# Mutating a minibinder against an SCP domain-containing protein

A tryptophan, with its broad aromatic ring, sits on a strand at the site examined here. The target is an SCP domain-containing protein from Lophotrochozoa, possibly just one domain of it, and the binder has 73 residues. All structures and binding outcomes here are computed, not measured.

Target sequence: MGCCYSQIFKSKDLSAFAQKWAEHLAASNSFQHSDCMHKGDRLGENIACKWSSSGGDYSGKEACDQWYSEISKHDFKNEPRATGTGHFTQMVWKGSKEIGVGKAKTSGGKVIVVASYRPAGNLVGSYKENVNPPK

Starting binder: EEESEEEMKKEIKELKEMLKKDFGVPESDLKELGDNFLASMLKEMKESEFGNLREFMKLKLKKENGNWTYVRQ

Predicted starting complex, target first:
Amino acid sequence: MGCCYSQIFKSKDLSAFAQKWAEHLAASNSFQHSDCMHKGDRLGENIACKWSSSGGDYSGKEACDQWYSEISKHDFKNEPRATGTGHFTQMVWKGSKEIGVGKAKTSGGKVIVVASYRPAGNLVGSYKENVNPPK
Amino acid sequence: EEESEEEMKKEIKELKEMLKKDFGVPESDLKELGDNFLASMLKEMKESEFGNLREFMKLKLKKENGNWTYVRQ
Repeated sequence: MGCCYSQIFKSKDLSAFAQKWAEHLAASNSFQHSDCMHKGDRLGENIACKWSSSGGDYSGKEACDQWYSEISKHDFKNEPRATGTGHFTQMVWKGSKEIGVGKAKTSGGKVIVVASYRPAGNLVGSYKENVNPPK
Repeated sequence: EEESEEEMKKEIKELKEMLKKDFGVPESDLKELGDNFLASMLKEMKESEFGNLREFMKLKLKKENGNWTYVRQ
């Protein structure tokens, strides 16, 4: 289940936010979350990057597959106490209705992907309601 | 604190030498990656509780069609 299989809607303003952050990370050669605040709303955020000696691409699908792979270690029965599956839970978070995606490349062969979600997922106390086990 | 900065600089140097010697990553690729990104690799290793840089890089650095790739999230 990647982001393209959910009932989530692509948002042009979230994509602009995500793209700006991806470009910031590429320009500063850094890897960190944004402040996740947009027009007074707190956003969910997944980031990933791939470096290749050939300077190859890193697709949104590849990033989503990497994030989704955390499903194998997610505990659906209990509230998470530590991070480790937060990329997966944000991707499938029922309460998140919009997604935006940005991508930036560096001259050094890195590709950075940012996905922004609104409303934000991964809210303490709400995982069981928002993250269903696979069928 | 100056010792902490010197320690990070030393660790980055050691990572570069190991990537060149043990993985065959060209110096030009290391320059393009940049010290900030190399420092982030070291941070990921420390957060993962791996005690051995070489073993960590064997897990993270993959060779596909003659090219090295590194993925982080």

Each trial mutates the best binder so far, called the parent sequence, and is compared with it. The starting binder has no reliably predicted position on the target.

## Trial 1: D to E at position 29 and R to Y at position 72

Q: Would these mutations hurt how the binder sticks to the target?

A: Yes, they are predicted to hurt. One lengthens an acidic side chain in the binder's second helix; the other replaces a positive charge with an aromatic ring on its second strand. Neither sequence docks convincingly, so contacts cannot explain the decline. The parent sequence stays.

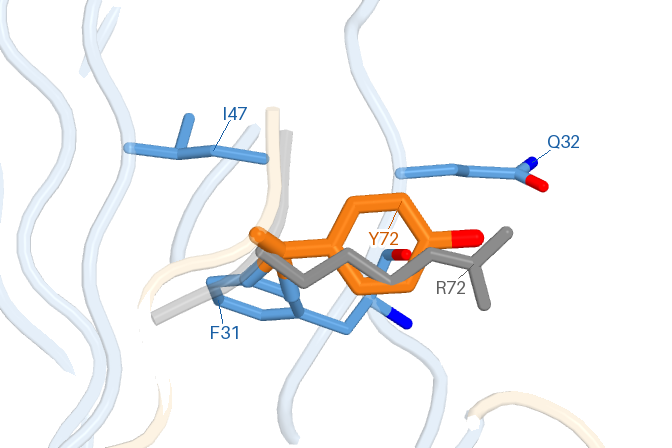
R to Y at position 72 near target F31, Q32 and I47, with the old binder laid onto the new pose (old side chain gray, new orange, target blue). In every panel, a dashed line is a polar contact in that particular model; the text follows the consensus of the predictions, so the two can differ.

## Trial 2: E to R at position 64

Q: In terms of binding, is this variant an improvement or a regression?

A: Neither; it is predicted to perform on par. Reversing this charge on the binder's first strand leaves its placement just as uncertain, and the mutation is dropped.

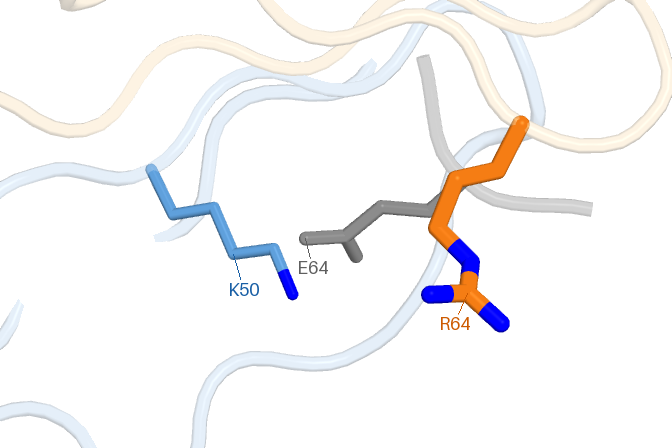
E to R at position 64, with target K50.

## Trial 3: N to S at position 67

Q: Is this mutation something I'd regret ordering, binding-wise?

A: Not really; predicted binding is about the same. A smaller polar side chain on the second strand still yields no dependable complex, so N67 stays.

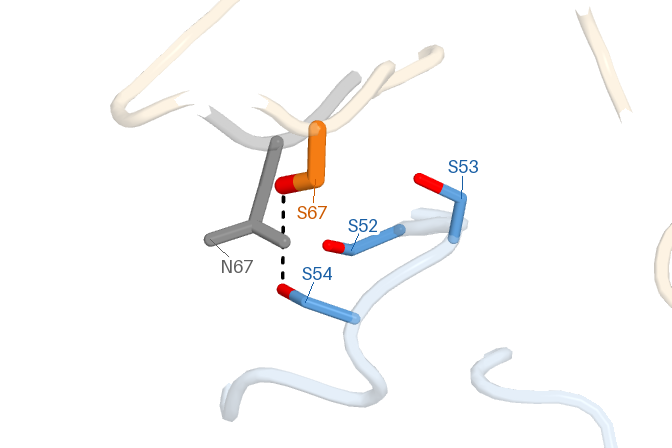
N to S at position 67, with target S52, S53 and S54.

## Trial 4: N to G at position 67 and R to S at position 72

Q: Would this pair weaken the binder's hold?

A: No, it is predicted to help, and a credible complex now appears. Binder S72 forms a backbone-to-backbone hydrogen bond with target C49, while G67 grazes target S53. Smaller side chains may let the binder's second strand lie against the target's strand, though neither mutation can take the credit alone. Both enter the parent sequence.

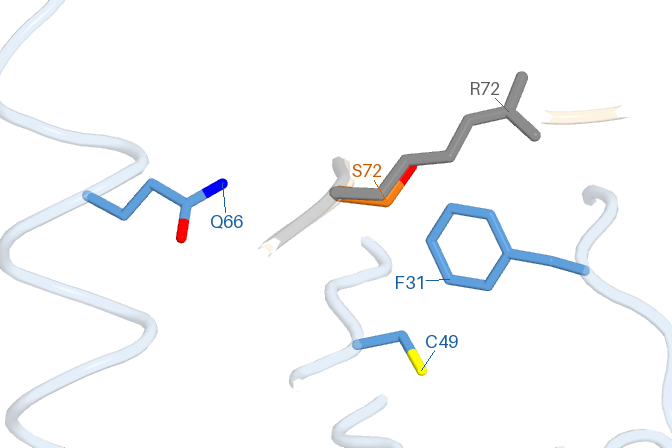
R to S at position 72, with target F31, C49 and Q66.

## Trial 5: W to M at position 68

Q: Does this variant bind better or worse than the parent sequence?

A: Neither, according to the prediction. On the second strand, M68 rests against target W51 and keeps the backbone hydrogen bonds to target S53, just as W68 does. A flexible hydrophobic side chain apparently serves as well as the ring. W68 stays.

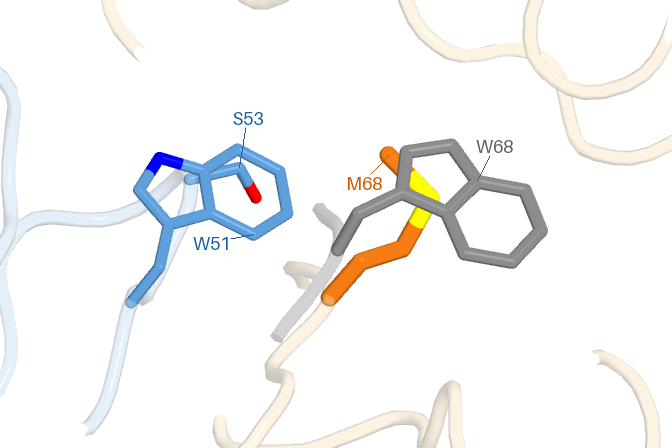
W to M at position 68, with target W51 and S53.

## Trial 6: G to Y at position 34

Q: Would I regret ordering this one?

A: Probably; predicted binding gets worse. Binder G34 lies in a loop and only brushes target N29, yet with Y34 the docking becomes unreliable. The loop may need glycine's backbone freedom or lack room for a side chain. G34 is kept.

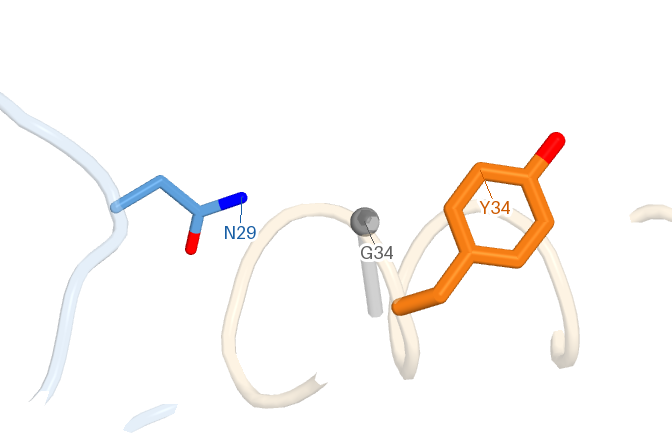
G to Y at position 34 near target N29, with the variant laid onto the earlier design's pose.

## Trial 7: L to M at position 38

Q: Would this mutation hurt binding?

A: No, it should help, according to the prediction. Neither side chain, in the binder's third helix, contacts the target consistently, but nearby residues change. Binder E32 gains a backbone hydrogen bond to target K110. Binder N36 now hydrogen-bonds to the backbone of target S28 and packs against S30, while binder F37 loses contact with target W51.

The more flexible methionine may help indirectly, by adjusting how this stretch sits. M38 is carried forward.

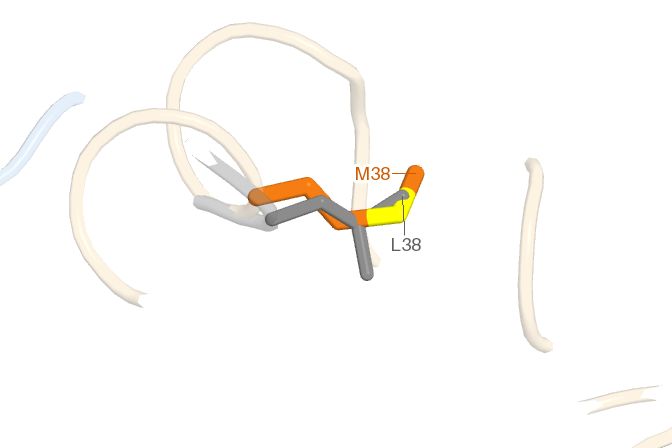
L to M at position 38, with no target residue close enough to draw.

## Trial 8: S to D at position 40

Q: For binding, is this an improvement or a regression?

A: A predicted regression. In the third helix, S40 packs against target F31. D40 keeps that contact, adds a hydrogen bond to the F31 backbone and reaches target S30, but the binder shifts.

Binder S28 gains a hydrogen bond to target S53. Binder D29 trades packing on target W51 for a backbone hydrogen bond to it and contact with S52. Binder N36 leaves target S30, and binder W68 loses its backbone pairing with target S53. The gains apparently do not repay the disruption, and S40 stays.

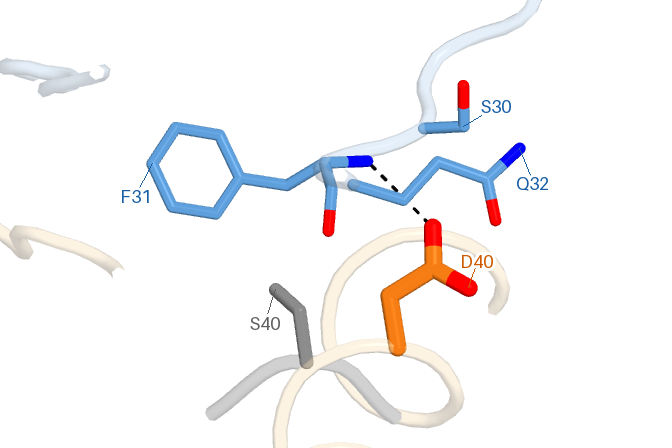
S to D at position 40, with target S30, F31 and Q32.

## Trial 9: Y to F at position 70

Q: Is this a mutation I'd regret ordering?

A: Very likely; predicted binding gets far worse. Binder Y70, on the second strand, pairs its backbone with target W51, and with F70 no trustworthy complex forms. Only a hydroxyl is removed, so that backbone contact does not explain the loss. Y70 is retained.

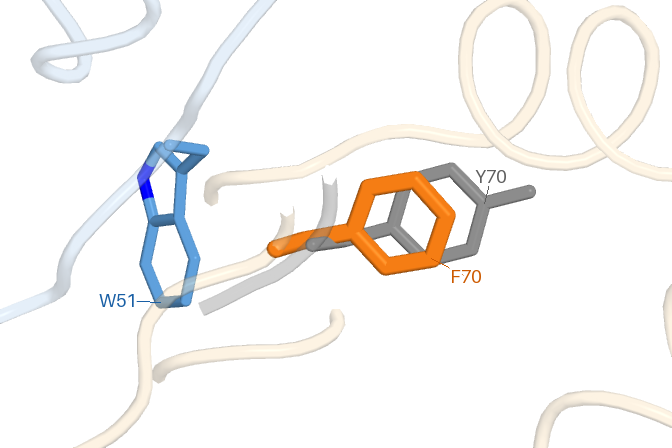
Y to F at position 70, with target W51.

## Trial 10: G to V at position 34

Q: Would valine here hurt how the binder sticks?

A: Yes, it is predicted to hurt badly. The light contact between G34 and target N29 gives way to an uncertain placement of the whole binder. Branched valine restricts the backbone, and its result, like tyrosine's, suggests that this loop needs flexibility or space. G34 stays.

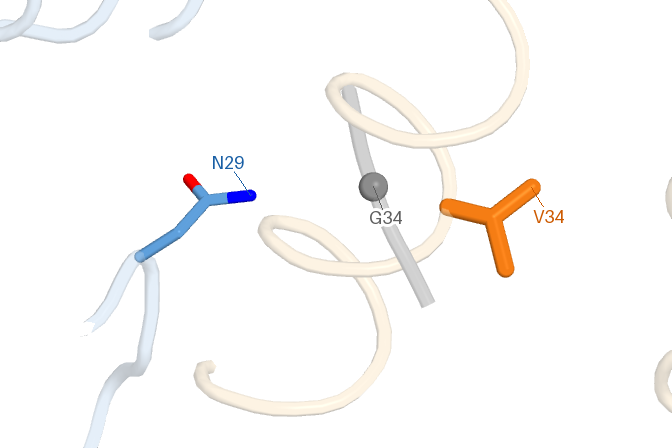
G to V at position 34 near target N29, with the variant laid onto the earlier design's pose.

## Trial 11: E to A at position 32

Q: Is this variant a step forward or back for binding?

A: A predicted step forward. At the end of the second helix, both side chains pack against target G108, and the backbone hydrogen bond to target K110 persists, so the contacts do not explain the gain. Alanine favors helices and may avoid the cost of confining a long, charged side chain. A32 joins the parent sequence.

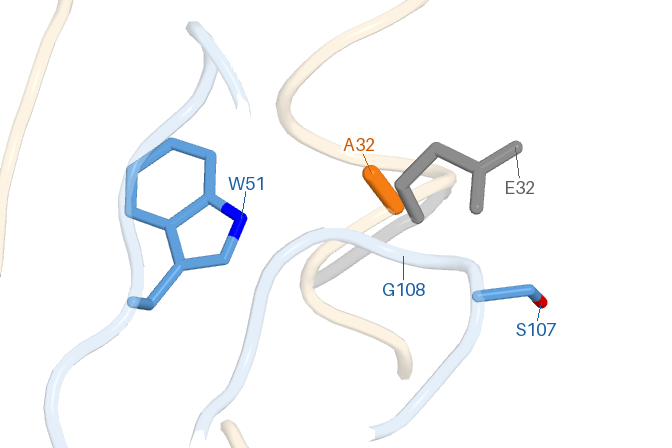
E to A at position 32, with target W51, S107 and G108.

## Trial 12: S to D at position 40 and Q to N at position 73

Q: Would I be sorry to have ordered this pair?

A: Very likely; predicted binding falls sharply. Q73, the binder's last residue, packs against target A48, Q66, W67 and H87 and hydrogen-bonds to Q66 and E70. The shorter N73 loses those hydrogen bonds and the W67 contact. D40 again adds a hydrogen bond to the backbone of target F31.

Elsewhere, binder D29 gains contact with target S53, but binder A32 loses its bond to target K110 and binder N36 leaves target S30. Glutamine's reach probably matters, although D40 is unfavorable alone and may share the blame. Both are dropped.

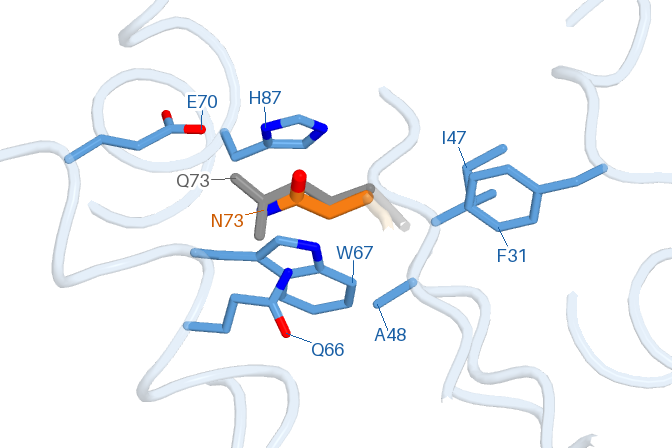
Q to N at position 73, with target F31, I47, A48, Q66, W67, E70 and H87.

## Trial 13: A to E at position 32 and S to R at position 72

Q: Would restoring these starting residues hurt binding?

A: Yes, it is predicted to hurt, though the contacts do not show why. Position 32 still meets target G108 and K110, and position 72 still packs against target F31 and pairs with C49. Trial 11 already favors alanine over glutamate, so arginine's share is unclear. A32 and S72 stay.

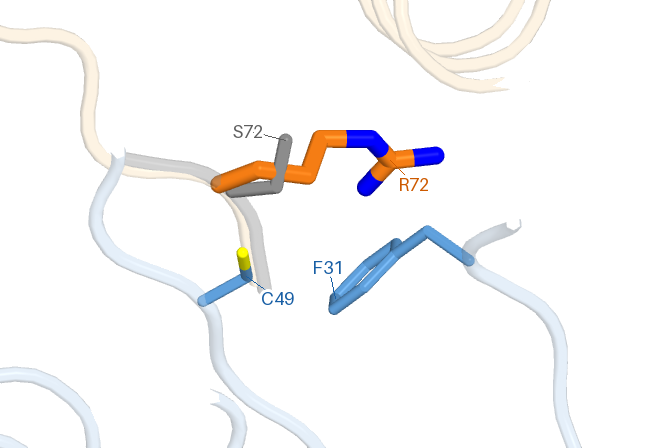
S to R at position 72, with target F31 and C49.

## Trial 14: D to E at position 29

Q: On its own, is this mutation an improvement or a regression?

A: A predicted regression. D29 lies against target W51, whereas E29 contacts target S53 instead. Binder A32 also loses target G108, and binder L33 loses its backbone hydrogen bond to target N29. The charge is unchanged, so the extra length probably unsettles the second helix's fit. D29 is kept.

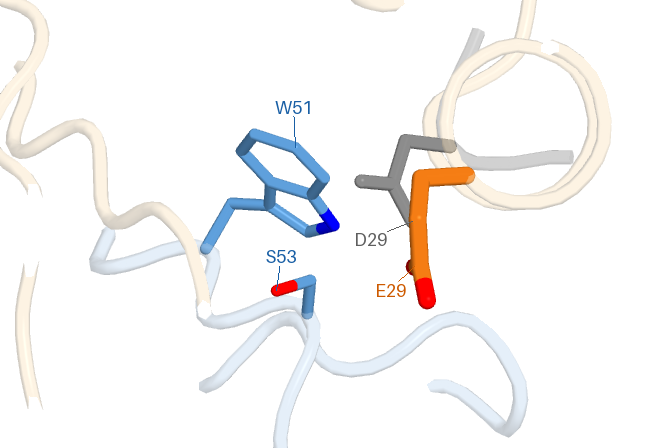
D to E at position 29, with target W51 and S53.

## Trial 15: S to T at position 72

Q: Is this something I'd regret ordering?

A: No, it improves predicted binding. T72 keeps serine's packing on target F31 and backbone pairing with C49, and adds a backbone hydrogen bond to target Q66. Branched threonine suits strands and may steady this end of the binder. It enters the parent sequence.

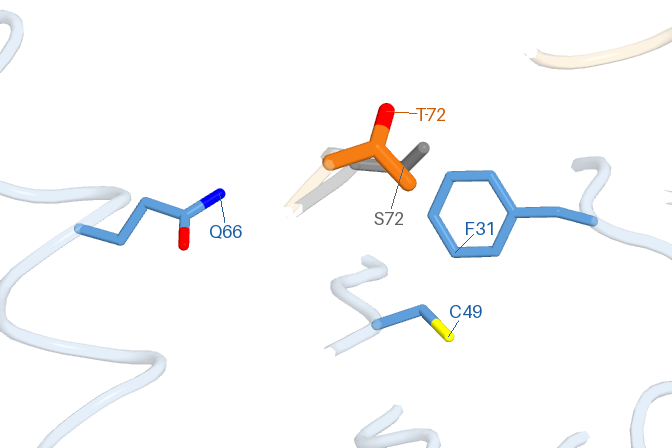
S to T at position 72, with target F31, C49 and Q66.

## Trial 16: L to E at position 59

Q: Would this mutation loosen the binder's grip?

A: Yes, that is the prediction. Neither residue, in the fourth helix, makes lasting contact with the target, and binder V71 even gains contact with target Q66. The interface therefore offers no explanation; a charge in place of leucine may disturb the binder's own packing. L59 stays.

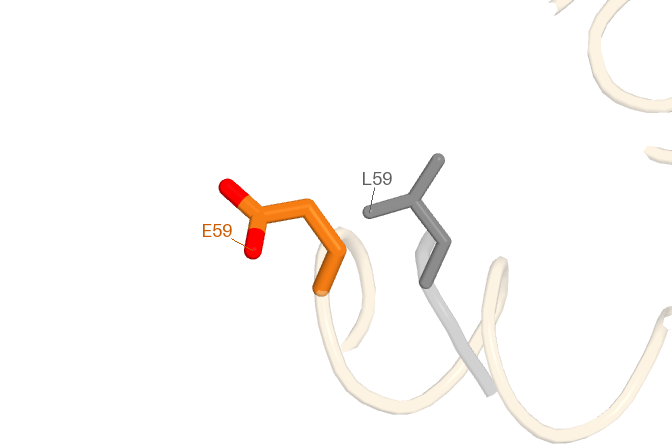
L to E at position 59, with no target residue close enough to draw.

## Trial 17: D to L at position 29 and W to I at position 68

Q: Is this pair an improvement or a regression for binding?

A: A large predicted regression. D29 and W68 both pack against target W51, and W68 hydrogen-bonds through its backbone to target S53. With L29 and I68, the binder has no reliable placement. Reshaping both neighbors of W51 may spoil the fit, but neither mutation is tested alone. Both are discarded.

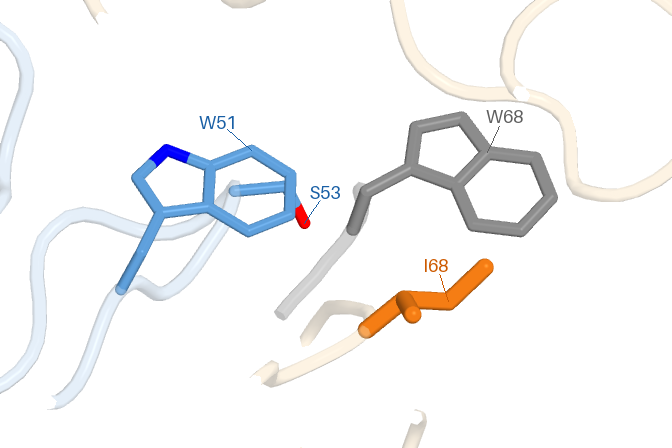
W to I at position 68, with target W51 and S53.

## What the target wants from a binder

The best design comes from trial 15 and carries A32, M38, G67 and T72. It is predicted to bind far better than the starting binder, with a confidently modelled interface.

Final binder: EEESEEEMKKEIKELKEMLKKDFGVPESDLKALGDNFMASMLKEMKESEFGNLREFMKLKLKKENGGWTYVTQ

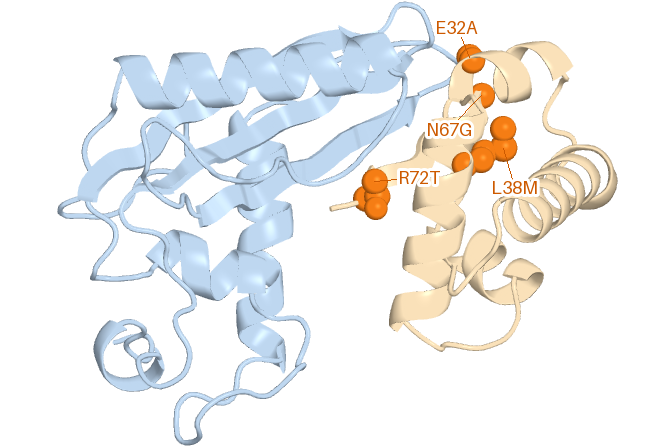
The final complex, with the target pale blue, the binder pale orange and side chains that differ from the start as orange spheres.

The predictions favor a binder strand paired along the target's strand, with the backbones of binder W68, Y70 and T72 meeting target S53, W51 and C49. Binder T69 and V71 pack against target K50. Position 72 does best with small, branched threonine, while 68 accepts tryptophan or methionine. Position 70 favors tyrosine, and G67 comes as part of a beneficial pair. At the tip, binder Q73 offers a long polar side chain that hydrogen-bonds to target Q66, E70 and H87.

The binder's helices supply the rest. Its D29 and L33 lie against target W51, its A32 against G108, its N36 against S30, and its F37 against F31, C49 and K110. Here the predictions favor short aspartate at 29, small residues at 32 and 40, and glycine at 34. Away from the target, they prefer methionine at 38 and leucine at 59.

They disfavor lengthening residue 29, adding bulk at 34, placing acidic residues at 32, 40 or 59, and removing the hydroxyl at 70. Shortening residue 73 is also suspect, though it is tested only in a pair.